Side-chain swaps in a minibinder against a stress-response A/B barrel protein

The starting design was a helical minibinder of 79 residues, set against a stress-response A/B barrel domain-containing protein from Pseudomonadota.

Target sequence: MIHHLVLWQVRDDVADKAATLAEFKQRLEALIPLIPEIRLLRVGINELEGPTASDIALISSFNSWDDLDAYQNHPAHQEVVAFVKGVASERRAVDWAD

Starting binder: SKKDKEVMAALEANEKYFLKEIAEAEKEKDPEERQRLKEEAGEFYLTKQILAANMLSSPEIARAIIAASREFMEEALNQ

All structures and outcomes here were computed, and none was measured by experiment.

The binder laid its first two helices across a stretch of target running from helical Ile32, Pro33 and Leu34, through the loop from Ile35 to Ile38, to Arg39 on a strand. On helix 1, Glu6 and Ala10 rested against target Leu34, with Glu6 close to the like-charged target Glu79, while Ala13 met target Pro36. Tyr17 lay over target Pro36 and Glu37 and hydrogen-bonded to target Asn63 and Asp67. Glu21 formed a salt bridge with target Arg39 and a hydrogen bond with target Asn63.

On helix 2, Phe44 leaned against target Arg39, and Lys48 hydrogen-bonded to the target backbone at Ile32, Ile35 and Ile38. Leu51, Ala52 and Met55 covered target Pro33, with Met55 also reaching Leu34. Each step below swapped binder residues in the baseline, meaning the best design up to that point.

Step 1. With isoleucine in place of Ala10 and alanine in place of Met55, predicted binding fell steeply. The variant could not be placed reliably on the target. Branched isoleucine may have crowded target Leu34, or shortening Met55 may have uncovered target Pro33 and Leu34.

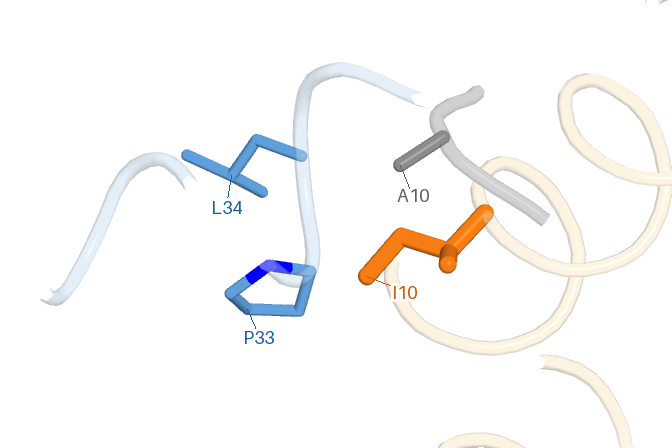
Isoleucine in place of Ala10 near target Pro33 and Leu34, with the old side chain gray, the new one orange and target residues blue. The close-ups each come from a single predicted structure, whose polar contacts are dashed; a bond that most other predictions lack is treated as absent in the text.

Step 2. The variant with alanine in place of Asn14 and methionine in place of Phe44 was predicted to bind less tightly than the baseline. Ala14 grazed target Pro36 but lost Asn14's faint contact with Pro33, and methionine still lay against target Arg39. That arginine's salt bridge moved from binder Glu21 to Glu40. Neither swap could be blamed individually.

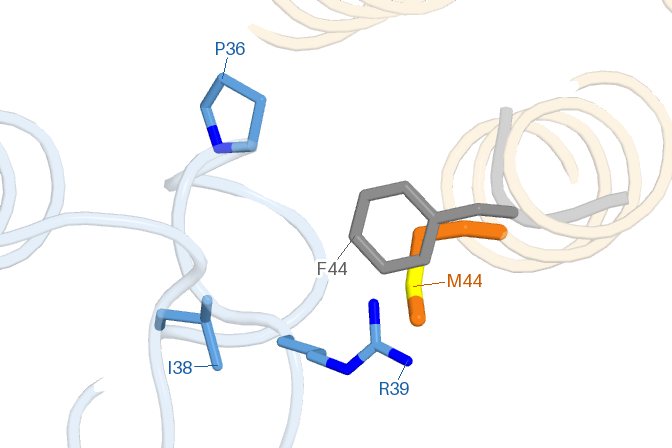
Methionine in place of Phe44, with target Pro36, Ile38 and Arg39.

Step 3. After aspartate went in place of Glu40, on helix 2, modelled affinity was about level with the baseline. Neither acid held a lasting contact with the target, so shortening the side chain presumably mattered little. The swap was not kept.

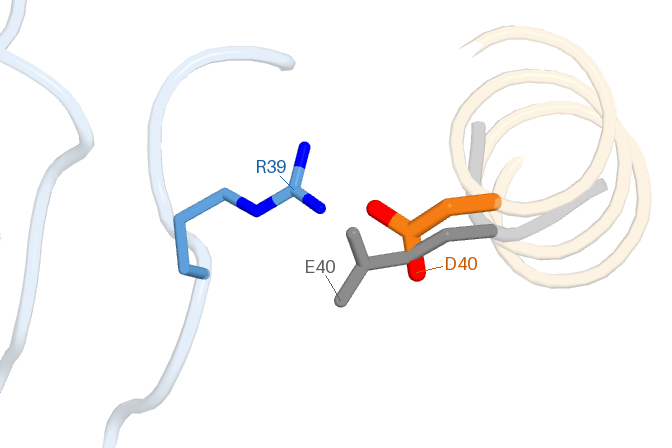
Aspartate in place of Glu40, with target Arg39.

Step 4. With histidine in place of Glu21, predicted binding went down. The salt bridge to target Arg39 and hydrogen bond to target Asn63 gave way to glancing contacts. A largely neutral histidine probably left the arginine short of an acidic partner.

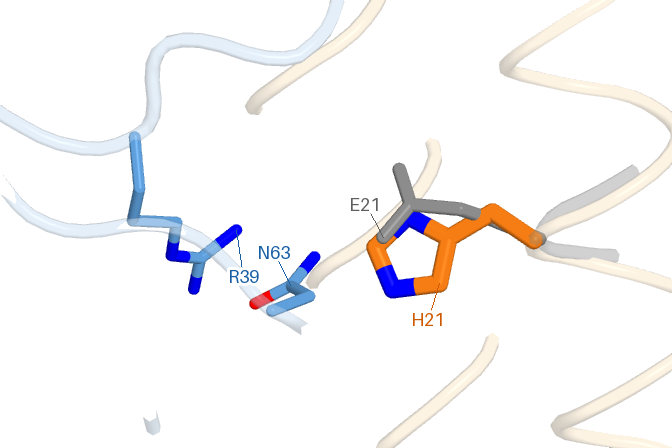
Histidine in place of Glu21, with target Arg39 and Asn63.

Step 5. A variant with arginine in place of Glu6, lysine in place of Glu21, tyrosine in place of Lys48 and leucine in place of Ala52 was expected to bind far less tightly. No dependable binding mode emerged. Lys21 would have put a positive charge beside target Arg39, and tyrosine could hardly have reproduced Lys48's backbone hydrogen bonds, though the cause was not isolated.

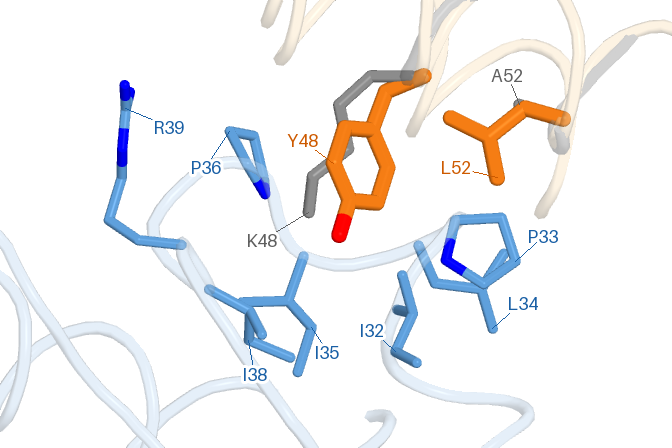
Tyrosine in place of Lys48 and leucine in place of Ala52, laid onto the earlier design's pose beside target Ile32 to Pro36, Ile38 and Arg39.

Step 6. Tyrosine in place of Met55 brought a loss in predicted affinity. The ring kept the contact with target Pro33 but gave up Leu34. Flexible methionine seemed better able to follow both nonpolar residues.

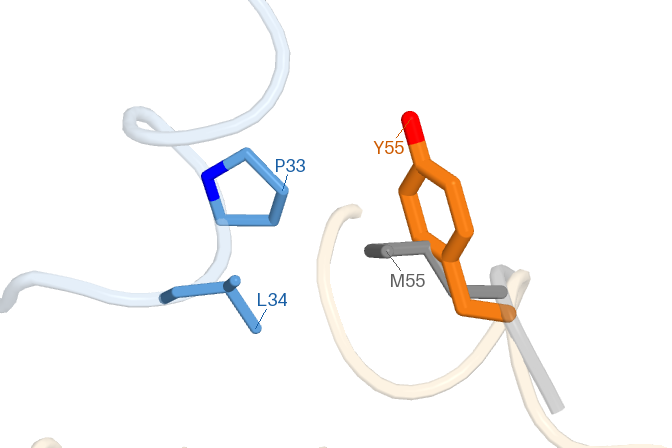
Tyrosine in place of Met55, with target Pro33 and Leu34.

Step 7. With tyrosine in place of Asn14 and methionine in place of Phe44, computed binding dropped sharply. The complex could not be modelled with confidence. This variant differed from the milder loss in step 2 only at position 14, suggesting that tyrosine was too bulky for the space beside target Pro33 and Pro36.

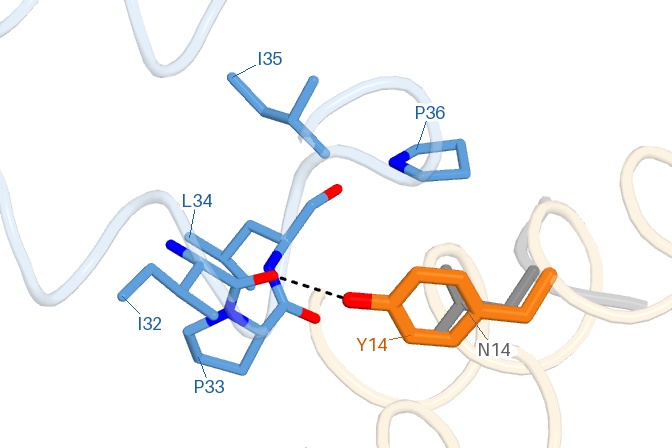
Tyrosine in place of Asn14, with target Ile32 to Pro36.

Step 8. The variant with histidine in place of Phe44 was predicted to bind more tightly, and it became the baseline. Histidine kept a flat ring against target Arg39 and added a hydrogen bond to the backbone of target Pro36, which phenylalanine's side chain cannot make. This apparently outweighed the loss of the hydrogen bond from binder Tyr17 to target Asn63.

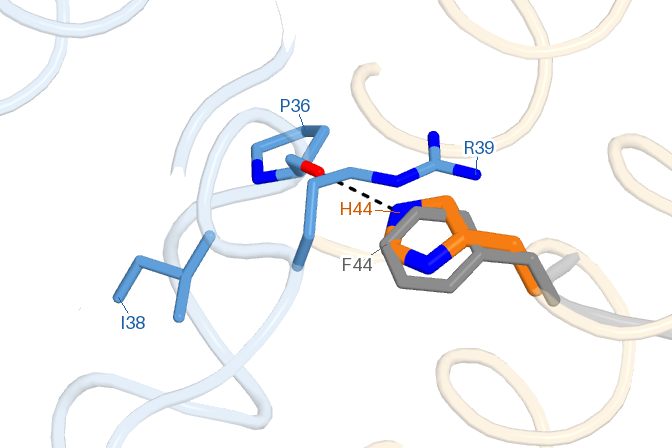
Histidine in place of Phe44, with target Pro36, Ile38 and Arg39.

Step 9. Leucine in place of Glu21, together with aspartate in place of Glu40, left predicted affinity roughly unchanged. Leucine lost the salt bridge and only brushed target Asn63. However, Asp40 now paired with target Arg39, and binder Tyr17 regained its hydrogen bond to Asn63. These substitutes probably supplied the compensation missing in step 4. The baseline stayed as it was.

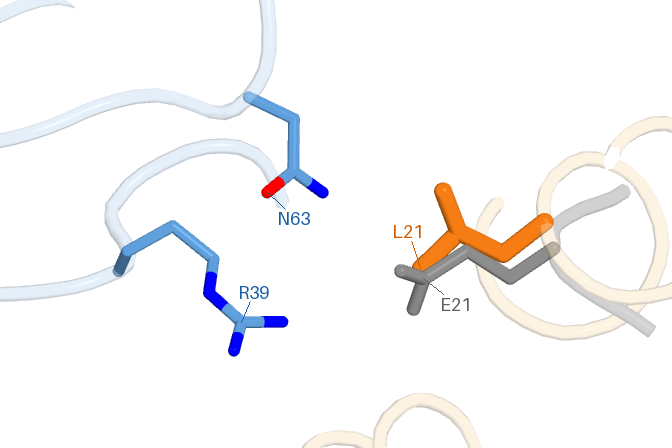
Leucine in place of Glu21, with target Arg39 and Asn63.

Step 10. With lysine in place of Glu6 and histidine in place of Asn14, predicted binding went up, and both swaps were carried forward. Where asparagine had only skimmed target Pro36, histidine settled against it and hydrogen-bonded to the backbone of target Pro33. Lys6 gave up the contact with target Leu34 but brought a complementary charge into light contact with target Glu79. Either swap could have contributed.

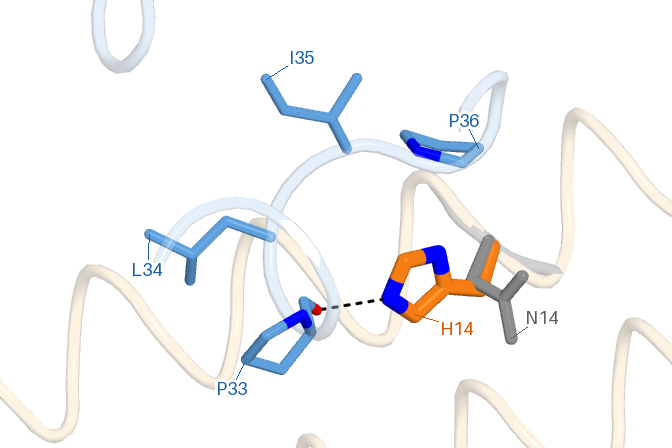
Histidine in place of Asn14, with target Pro33 to Pro36.

Step 11. The variant with leucine in place of His14 and aspartate in place of Leu51 was expected to bind much more weakly. Leucine still met target Pro36 but could not hydrogen-bond to Pro33, while the short, charged Asp51 hardly reached Pro33. Binder Ala13 also lost touch with target Pro36, and Tyr17 no longer lay against target Asp67. The swaps seemed to have loosened the wider interface.

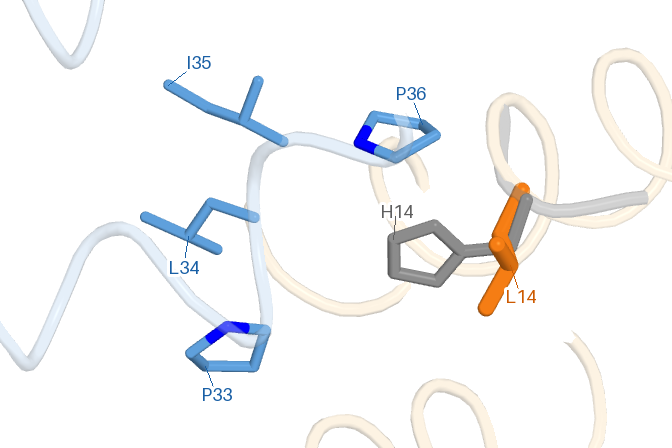
Leucine in place of His14, with target Pro33 to Pro36.

Step 12. Glutamine in place of both His14 and Leu51, phenylalanine in place of Gln49 and arginine in place of Met73 brought a large loss in modelled affinity. Gln14 preserved histidine's contacts, and positions 49 and 73 stayed clear of the target. Gln51 only grazed target Ile32 and Pro33, although binder Ala52 closed onto Pro33. Losing leucine's nonpolar cover was the likeliest cause, but effects on the binder's fold remained possible.

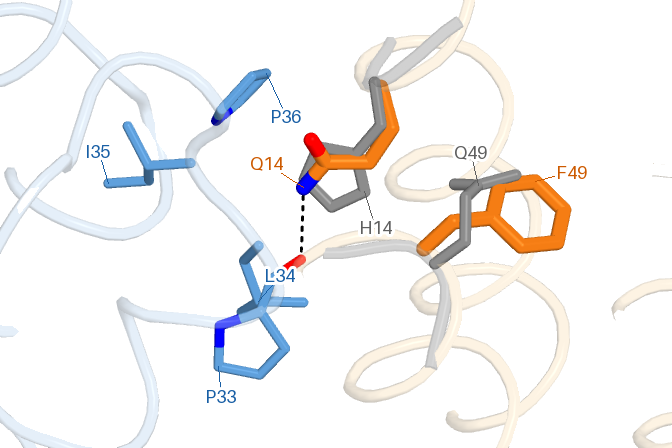
Glutamine in place of His14 and phenylalanine in place of Gln49, with target Pro33 to Pro36.

Step 13. With methionine in place of Lys6, proline in place of Glu40 and arginine in place of both His44 and Ala52, predicted binding fell heavily. No trustworthy complex was obtained. Proline may have disturbed helix 2, and Arg44 would have faced the like charge of target Arg39.

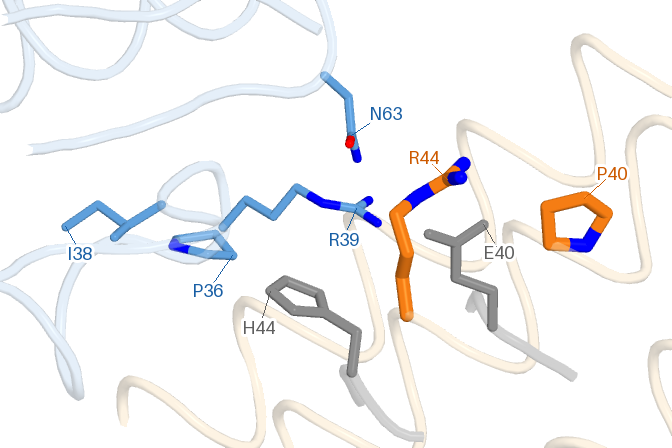
Arginine in place of His44 and proline in place of Glu40, with target Pro36, Ile38, Arg39 and Asn63.

Step 14. A variant with histidine in place of Tyr17, arginine in place of Lys20, glutamate in place of Lys48 and glutamine in place of Leu51 was predicted to bind far less tightly. Its position on the target was uncertain. Among several suspects, Glu48 could not have donated hydrogen bonds to the target's backbone carbonyls, and His17 may have fallen short of target Asp67.

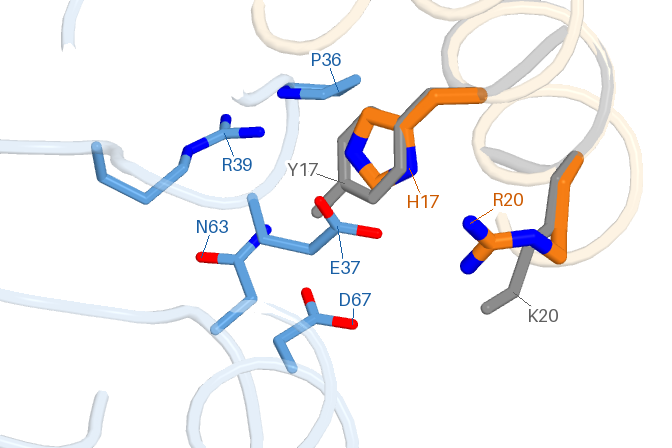
Histidine in place of Tyr17 and arginine in place of Lys20, laid onto the earlier design's pose beside target Pro36, Glu37, Arg39, Asn63 and Asp67.

Step 15. After glutamate went in place of Lys6, histidine in place of Tyr17, arginine in place of Lys48 and glutamine in place of Met55, computed affinity was far below the baseline. Again the model found no convincing fit. Arginine kept the charge at position 48, but its broad tip may not have suited the loop. The other swaps also altered contact positions, so this remained conjecture.

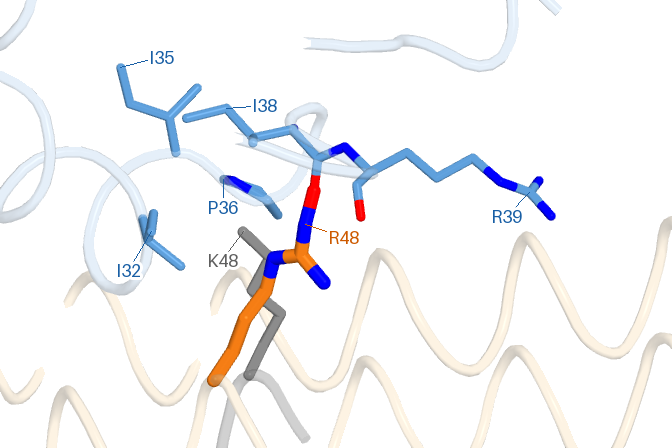
Arginine in place of Lys48, with target Ile32, Ile35, Pro36, Ile38 and Arg39.

Step 16. With methionine in place of both Lys3 and Gln49, glycine in place of Glu60 and glutamate in place of Ile61, predicted binding rose, and all these swaps entered the baseline. None of the positions, spread over the three helices, held a lasting target contact before or after. Binder Ala52 did settle against target Pro33, perhaps through a small shift in the helices, but the contacts did not really explain the gain.

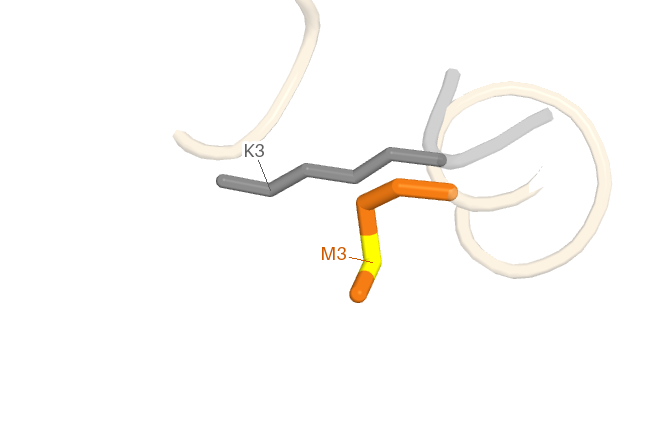
Methionine in place of Lys3, with no target residue near enough to be drawn.

Step 17. The variant with methionine in place of Ala10, alanine in place of Tyr17, glutamate in place of Leu51 and tyrosine in place of Met55 was expected to bind much less tightly. It could not be positioned with any assurance. Tyr55 had already been unfavorable alone, and the other swaps plausibly crowded target Leu34, uncovered Pro36 and set a charge against Pro33.

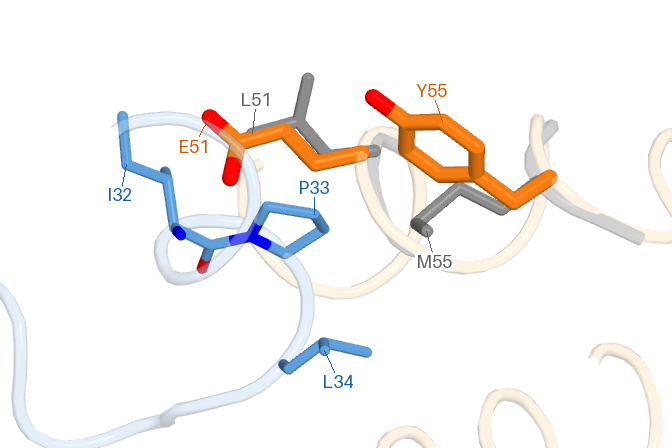
Tyrosine in place of Met55 and glutamate in place of Leu51, laid onto the earlier design's pose beside target Ile32, Pro33 and Leu34.

The best design overall came from step 16 and carried Met3, Lys6, His14, His44, Met49, Gly60 and Glu61. It was predicted to bind far better than the starting design, through a confidently modelled interface. In that model, Lys6 formed a salt bridge with target Glu79, and His44 also hydrogen-bonded to target Arg39.

Final binder: SKMDKKVMAALEAHEKYFLKEIAEAEKEKDPEERQRLKEEAGEHYLTKMILAANMLSSPGEARAIIAASREFMEEALNQ

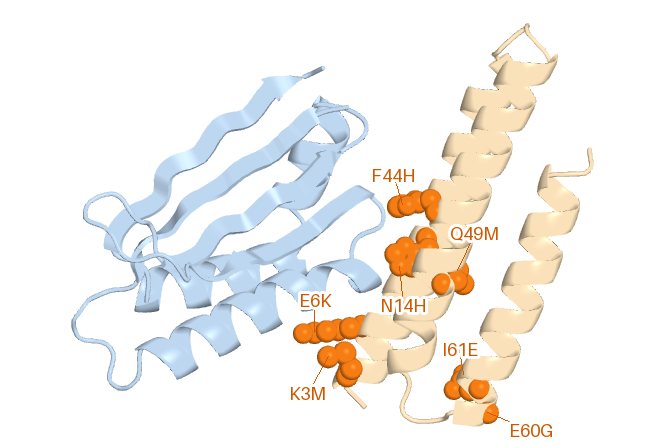
The whole final complex, with the target pale blue, the binder pale orange and side chains that differ from the start as orange spheres.

For this target, the predictions favored nonpolar cover over Pro33 and Leu34, supplied by binder Leu51 and Met55 alongside small alanines at 10 and 52. They also favored hydrogen-bond donors facing the exposed target backbone from Ile32 to Ile38: histidine at 44, histidine at 14 and lysine at 48. Around that core, the preferred binder had Ala13 against target Pro36, Tyr17 spanning the loop to target Asp67, lysine at 6 near target Glu79, and an acid for target Arg39, from position 21 or possibly 40. Of these preferences, single swaps supported only His44, Met55 and Glu21, and the rest were inferred from contacts and combined swaps.

The predictions argued against tyrosine at 14 or 55 and against leaving target Arg39 without an acidic partner. Less directly, they disfavored polar or charged residues at 51, positive charge facing Arg39, and replacing Tyr17 or Lys48.